User: What surface does this nanobody cover on its target, a PRD domain of the Escherichia coli cryptic beta-glucoside bgl operon antiterminator?

Target: DVAGVTQLMREMLQLIKFQFSLNYQEESLSYQRLVTHLKFLSWRILEHASINDSDESLQQAVKQNYPQAWQCAERIAIFIGLQYQRKISPAEIMFLAINIERVRKEH

Starting nanobody: QLQLVESGGGLVQAGGSMRLSCAASGFTSPYIIGWHRQAPGKQRELVAKILRTFTQYDDSVKGRFTISRDNTKNTVYLQMNSLKVEDTAVYYCAAELLEGDKWRDYWGQGTQVTVSS

Folding the sequences together gives this model.
């Protein structure tokens, strides 16, 4: 459902912008990567799919090194759970945090 | 046409209260909305903002100001209590939303709040 993907992506972009008071630089590579990631994440959520990455040590390293981005990704996970009744994996949170951190630092 | 119209500003004594309103019209998708203020000779600063049920406040106004939203009226309120002289500023309503693939910012005209001692 293309409309559903677009809506979920917009909501996630809004949450990130709200959390960090960002003014997205829409032509930047980091923003384009974030948008692309959010589109695919939205498709996976709506299709009841998930990335199943079991590397806990990498997840912990990202959480420790990017705590603000990780917190934002957790807020997004809570939103998805409440609004869409879907659970996203720690691997999904990790990749989301990585993309959020690039935008947060550059914008 | 998207519009933000502030109302409710004026003169108030220190320690008093005032409520600002921002009527938002023409918005068809979800938006971040909030209040900024600019005192003479200072940069414009965020006061409070709201997205859905999430709120954020500048540290200088926490516990004194409350932002709220009435979605049935498309109106955002800023309840300002325990006002101080340093709260004197022009207060602007501002909204941020994604229209198509472009992020847009909309600003109201501003309303003056003057707190006298």
């Amino acid at each position: 459902d293309v409309a559903g993907v677009t809506q979920l992506m917009r909501e996630m972009l809004q949450l990130i912008k709200f959390q960090f008071s960002l003014n997205y630089q829409e032509e930047s590579l980091s923003y384009q990567r974030l948008v692309t990631h959010l589109k695919f994440l939205s498709w996976r959520i709506l299709e009841h799919a998930s990335i199943n990455d079991s590397d806990e040590s990498l997840q912990q390293a990202v959480k420790q090194n990017y705590p603000q981005a990780w917190q934002c990704a957790e807020r997004i996970a809570i939103f998805i759970g409440l609004q869409y009744q879907r659970k996203i994996s720690p691997a999904e949170i990790m990749f989301l945090a990585i993309n959020i951190e690039r935008v947060r630092k550059e914008h | 046409q998207l519009q933000l119209v502030e109302s409710g500003g004026g003169l108030v004594q220190a320690g008093g209260s005032m409520r600002l309103s921002c009527a938002a019209s023409g918005f068809t998708s979800p938006y971040i909305i909030g209040w900024h203020r600019q005192a003479p000779g200072k940069q414009r600063e965020l006061v409070a903002k709201i997205l859905r049920t999430f709120t954020q406040y500048d540290d200088s106004v926490k516990g004194r100001f409350t932002i709220s939203r009435d979605n049935t009226k498309n109106t955002v309120y800023l309840q300002m209590n325990s006002l101080k002289v340093e709260d004197t500023a022009v207060y602007y309503c501002a909204a941020e939303l994604l229209e198509g693939d472009k992020w847009r910012d909309y600003w109201g005209q501003g309303t003056q709040v003057t707190v006298s001692s």

Model: It covers a mostly helical patch: target R10 to Q19, the following loop, and a second helix bearing R75 and F79. Numbering is sequential along each chain, with no antibody scheme. All structures and binding changes here are computed rather than measured.

User: Taking the starting nanobody as the parent sequence, is the L97I variant an improvement or a regression?

Model: Neither; it is predicted to perform on par, so the parent stays. Neither side chain at this CDR3 position holds a lasting contact with the target. Nearby backbone hydrogen bonds to target R10 appear, without evident benefit.

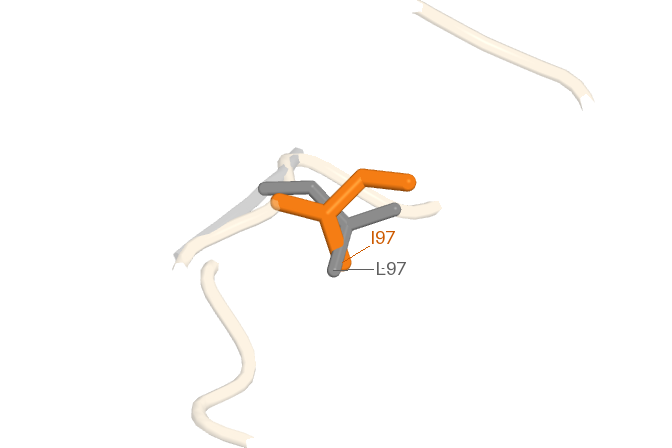
L97I, with no target residue near enough to draw; close-ups show old side chains in gray, new ones in orange and target residues in blue. Here and below, any dashes link polar atoms that lie close in one sampled model; some don't hold up in repeat predictions, and the text doesn't count them.

User: Tighter or looser binding after Y31D/R52Y/Q56G?

Model: Looser, by prediction, and the variant is dropped. Binder position 31 in CDR1 only grazes target Q14 either way. In CDR2, Y52 keeps target F79 and gains L15, but lacks arginine's salt bridge to E11 and hydrogen bond to Q83. G56 gives up packing against target F18 and a hydrogen bond to the Q19 backbone. This variant alone cannot apportion blame.

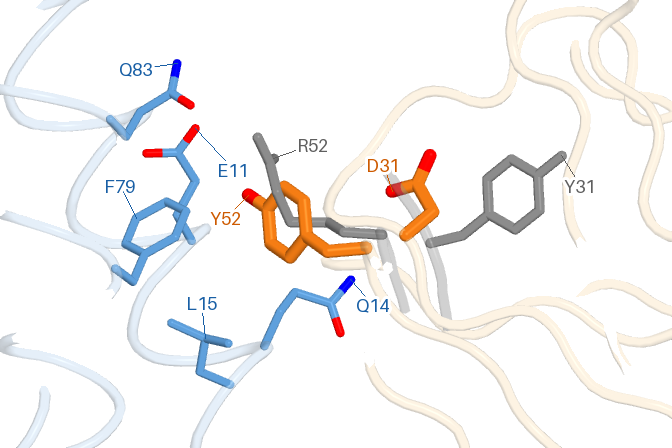
R52Y and Y31D, with target E11, Q14, L15, F79 and Q83.

User: How does L98F change affinity for the target?

Model: It is predicted to lower it, so L98 stays. This CDR3 leucine rests against target R10. Phenylalanine keeps that contact, adds a backbone hydrogen bond there and reaches target L13, so the contacts do not explain the loss.

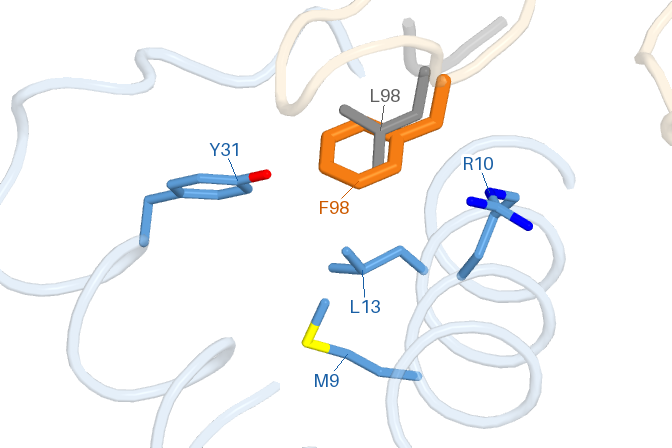
L98F, with target M9, R10, L13 and Y31.

User: Is L51I/E96S an improvement or a regression over the parent sequence?

Model: Neither; modelled binding is similar, and the pair is not kept. In CDR2, I51 retains target Q14 and F18 but loses L15. In CDR3, S96 trades the salt bridge with target K17 for a backbone hydrogen bond to Q14. New packing by binder P30 and I32 may offset the losses.

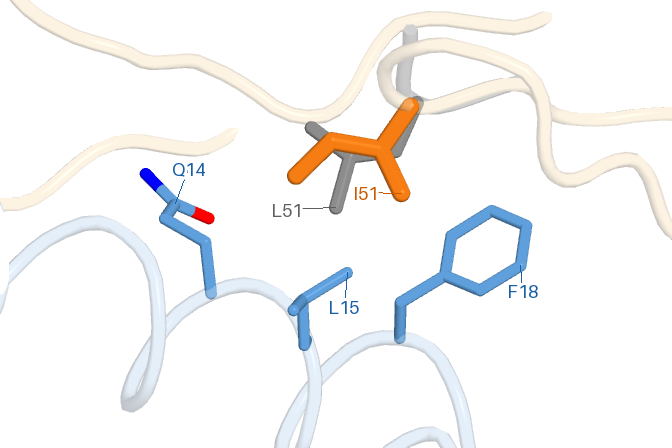
L51I, with target Q14, L15 and F18.

User: Tighter or looser with Q56G alone?

Model: Slightly looser in the prediction, so the parent stands. Without a side chain, this position only brushes target F18 and loses its hydrogen bond to the Q19 backbone, which may explain the dip. The salt bridge from binder E96 to target K17 also goes.

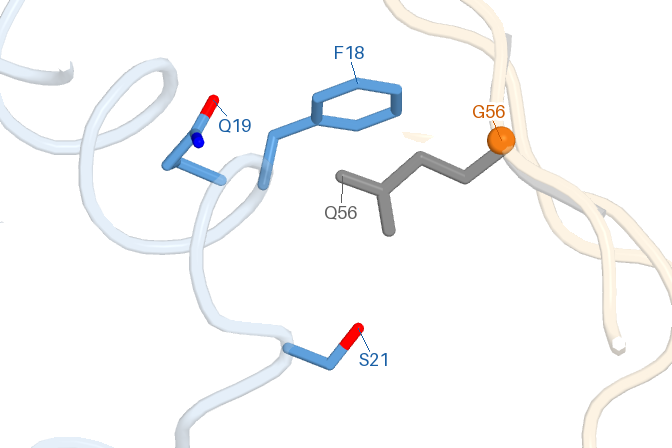
Q56G, with target F18, Q19 and S21.

User: What does I50V/G100E/D101H do to affinity?

Model: It lowers the computed affinity, and none of these is kept. Binder positions 50 in CDR2 and 101 in CDR3 remain at the fringe of target F18 and E26, respectively, while position 100 loses its faint contact with target R10. The salt bridge from binder R52 to target E11 disappears, but the cause of the decline is unclear.

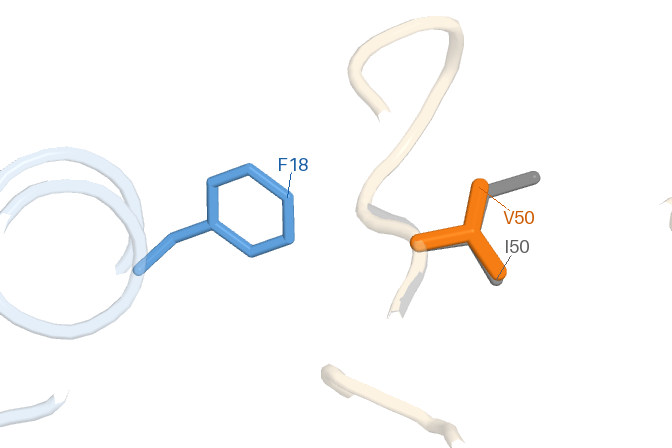
I50V, with target F18.

User: For binding, is F54I an improvement or a regression?

Model: A predicted regression, so F54 stays. Its ring in CDR2 lies against target L15, F18 and R75, whereas isoleucine reaches only F18. A broad aromatic side chain seems to span this patch better than a short, branched one.

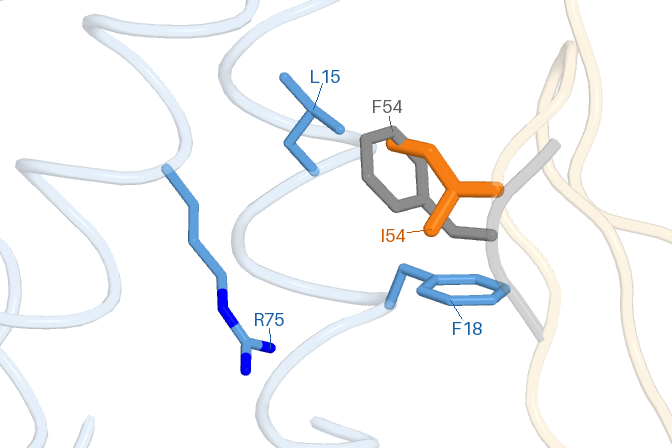
F54I, with target L15, F18 and R75.

User: Is binding tighter or looser after R52E?

Model: Looser, as modelled, and the replacement is discarded. Arginine's contacts with target E11, F79 and Q83 vanish, and glutamate forms no stable substitute. Repulsion from the similarly charged E11 plausibly contributes.

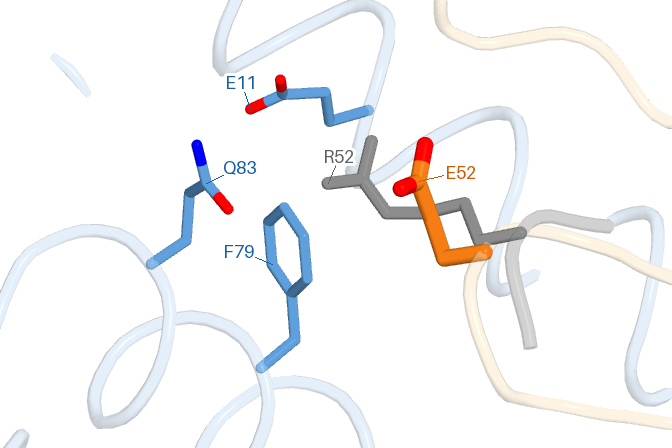
R52E, with target E11, F79 and Q83.

User: How does I32D/K49L/R52S change affinity?

Model: It is expected to lower it sharply, leaving the parent in place. There, I32 in CDR1 meets target K17 and F18, K49 in CDR2 hydrogen-bonds to target S21 and the F18 backbone, and R52 pairs with target E11. The variant cannot be placed reliably on the target, so its contacts are unknown. Disrupting the surroundings of F18 is one possible cause.

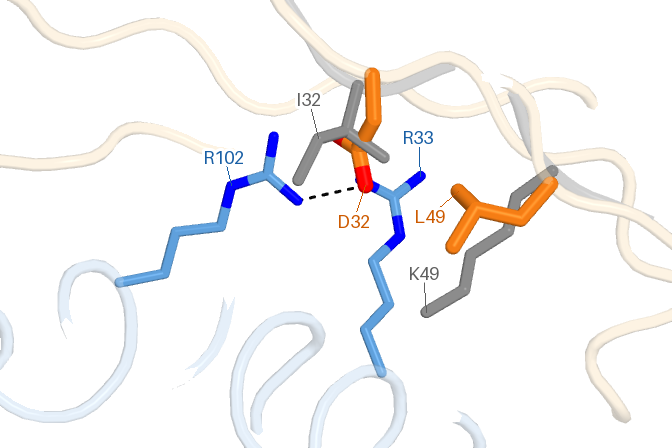
I32D and K49L, with the old binder overlaid on the new pose and target R33 and R102 drawn.

User: Is R52Y by itself an improvement or a regression?

Model: A predicted improvement, and it becomes the parent sequence. Tyrosine gives up the polar links to target E11 and Q83 and settles against L15 and F79, suggesting that an aromatic ring suits this hydrophobic spot. The earlier loss with Y31D/R52Y/Q56G therefore seems to arise from one or both accompanying replacements.

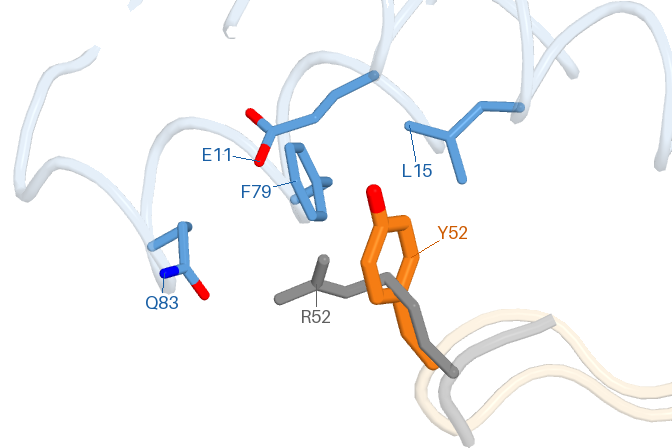
R52Y, with target E11, L15, F79 and Q83.

User: Tighter or looser after adding P30G/Q56N/L97K?

Model: Slightly tighter by prediction, and all three carry forward. G30 in CDR1 loses proline's contact with target Q7 but keeps the backbone hydrogen bond to Q14. N56 stays against target F18, while its hydrogen bond moves from the F18 backbone, its partner in this parent, to R75. K97, like leucine, only skims target Q14. Elsewhere, binder F54 gains target I78, and binder W103 loses target E26 and Y31. No single replacement can be credited.

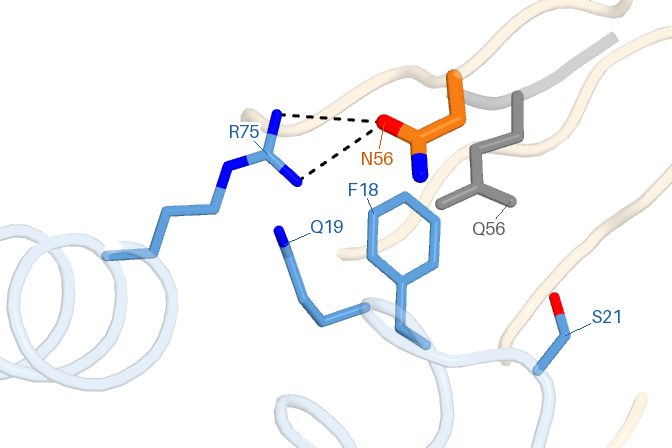
Q56N, with target F18, Q19, S21 and R75.

User: How does affinity respond to T53V/D101N?

Model: It is predicted to rise, and both join the parent sequence. In CDR2, T53 scarcely reaches target L82, whereas valine, with a methyl in place of the hydroxyl, nestles against it. Binder T55 gains a backbone hydrogen bond to target R75, while binder position 101 remains peripheral. The hydrophobic contact is a plausible reason, though neither replacement is tested alone.

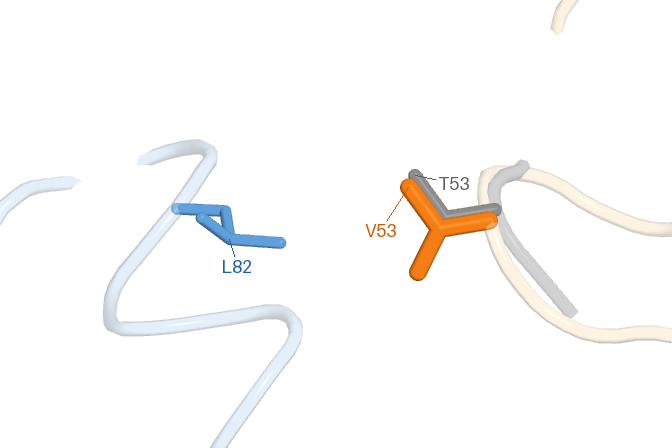
T53V, with target L82.

User: Is G100A an improvement or a regression over that parent?

Model: Neither; computed binding is about level, and glycine stays. Alanine loses the backbone hydrogen bond to target R10, while binder L98 picks up target L13, perhaps compensating.

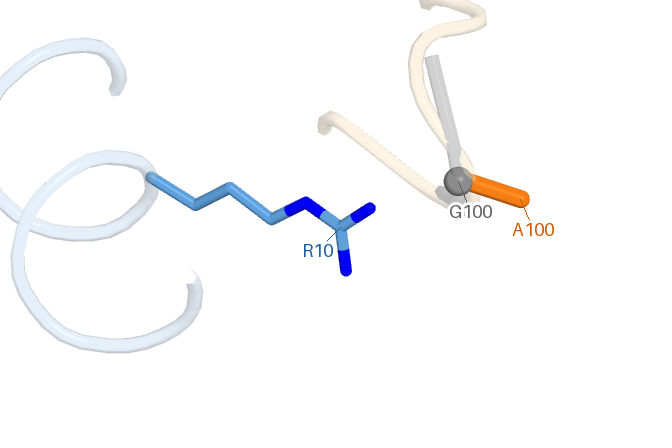
G100A, with target R10.

User: Tighter or looser binding after Y52W/F54D/W103Q?

Model: Far looser in the prediction, so it is set aside. W52 keeps target L15 and F79 and adds E11. D54 forms a salt bridge with target R75 and still meets F18, but abandons L15, I78 and F79. In CDR3, Q103 hydrogen-bonds to target K17 and the Y24 backbone but loses tryptophan's packing against L13 and Q14. The new polar bonds apparently cannot repay the lost aromatic packing, although the individual effects are not separated.

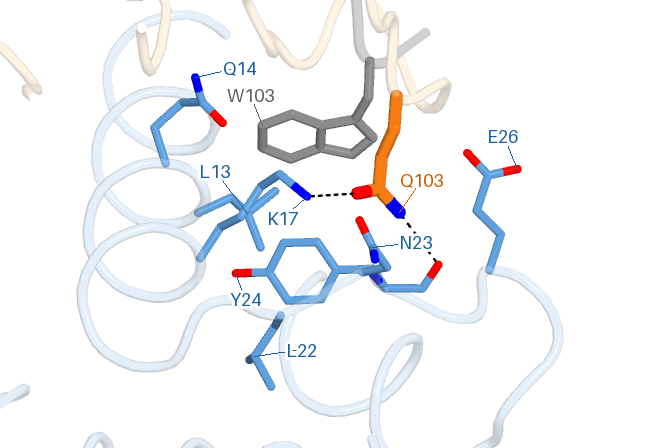
W103Q, with target L13, Q14, K17, L22, N23, Y24 and E26.

User: Which design comes out best, and what does this target want from a binder?

Model: The best is P30G/R52Y/T53V/Q56N/L97K/D101N, predicted to bind far better than the start, with a confidently modelled interface.

Final nanobody: QLQLVESGGGLVQAGGSMRLSCAASGFTSGYIIGWHRQAPGKQRELVAKILYVFTNYDDSVKGRFTISRDNTKNTVYLQMNSLKVEDTAVYYCAAEKLEGNKWRDYWGQGTQVTVSS

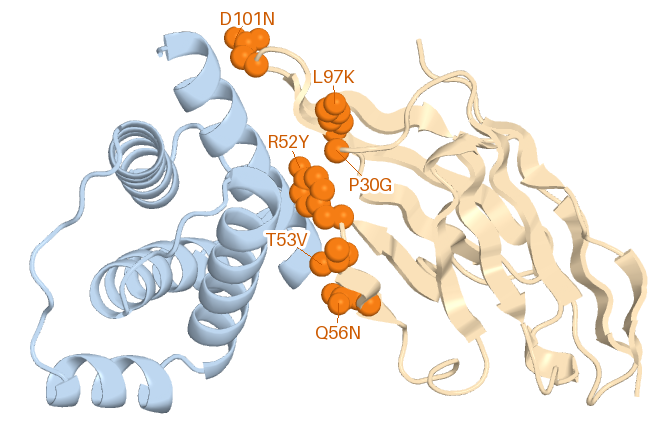
The final complex, with the target pale blue, the binder pale orange and side chains that differ from the start as orange spheres.

User: Position by position, what do the predictions favor?

Model: They favor a hydrophobic CDR2 across both helices: tyrosine at 52 against target L15 and F79, phenylalanine at 54 spanning target L15, F18, R75, I78 and F79, and probably valine at 53 beside target L82. Binder I32 and L51 add nonpolar cover around target F18, flanked by hydrogen bonds from binder K49 and N56. In CDR3, the large ring of W103 covers target L13, Q14, K17 and Y24, while binder E96 pairs with K17, though that salt bridge appears dispensable alongside L51I.

They disfavor glutamate at binder position 52, isoleucine at 54, phenylalanine at 98 and, mildly, glycine at 56. The largest predicted losses come from combined replacements that remove I32, K49 and R52 together, or that include polar side chains in place of F54 and W103.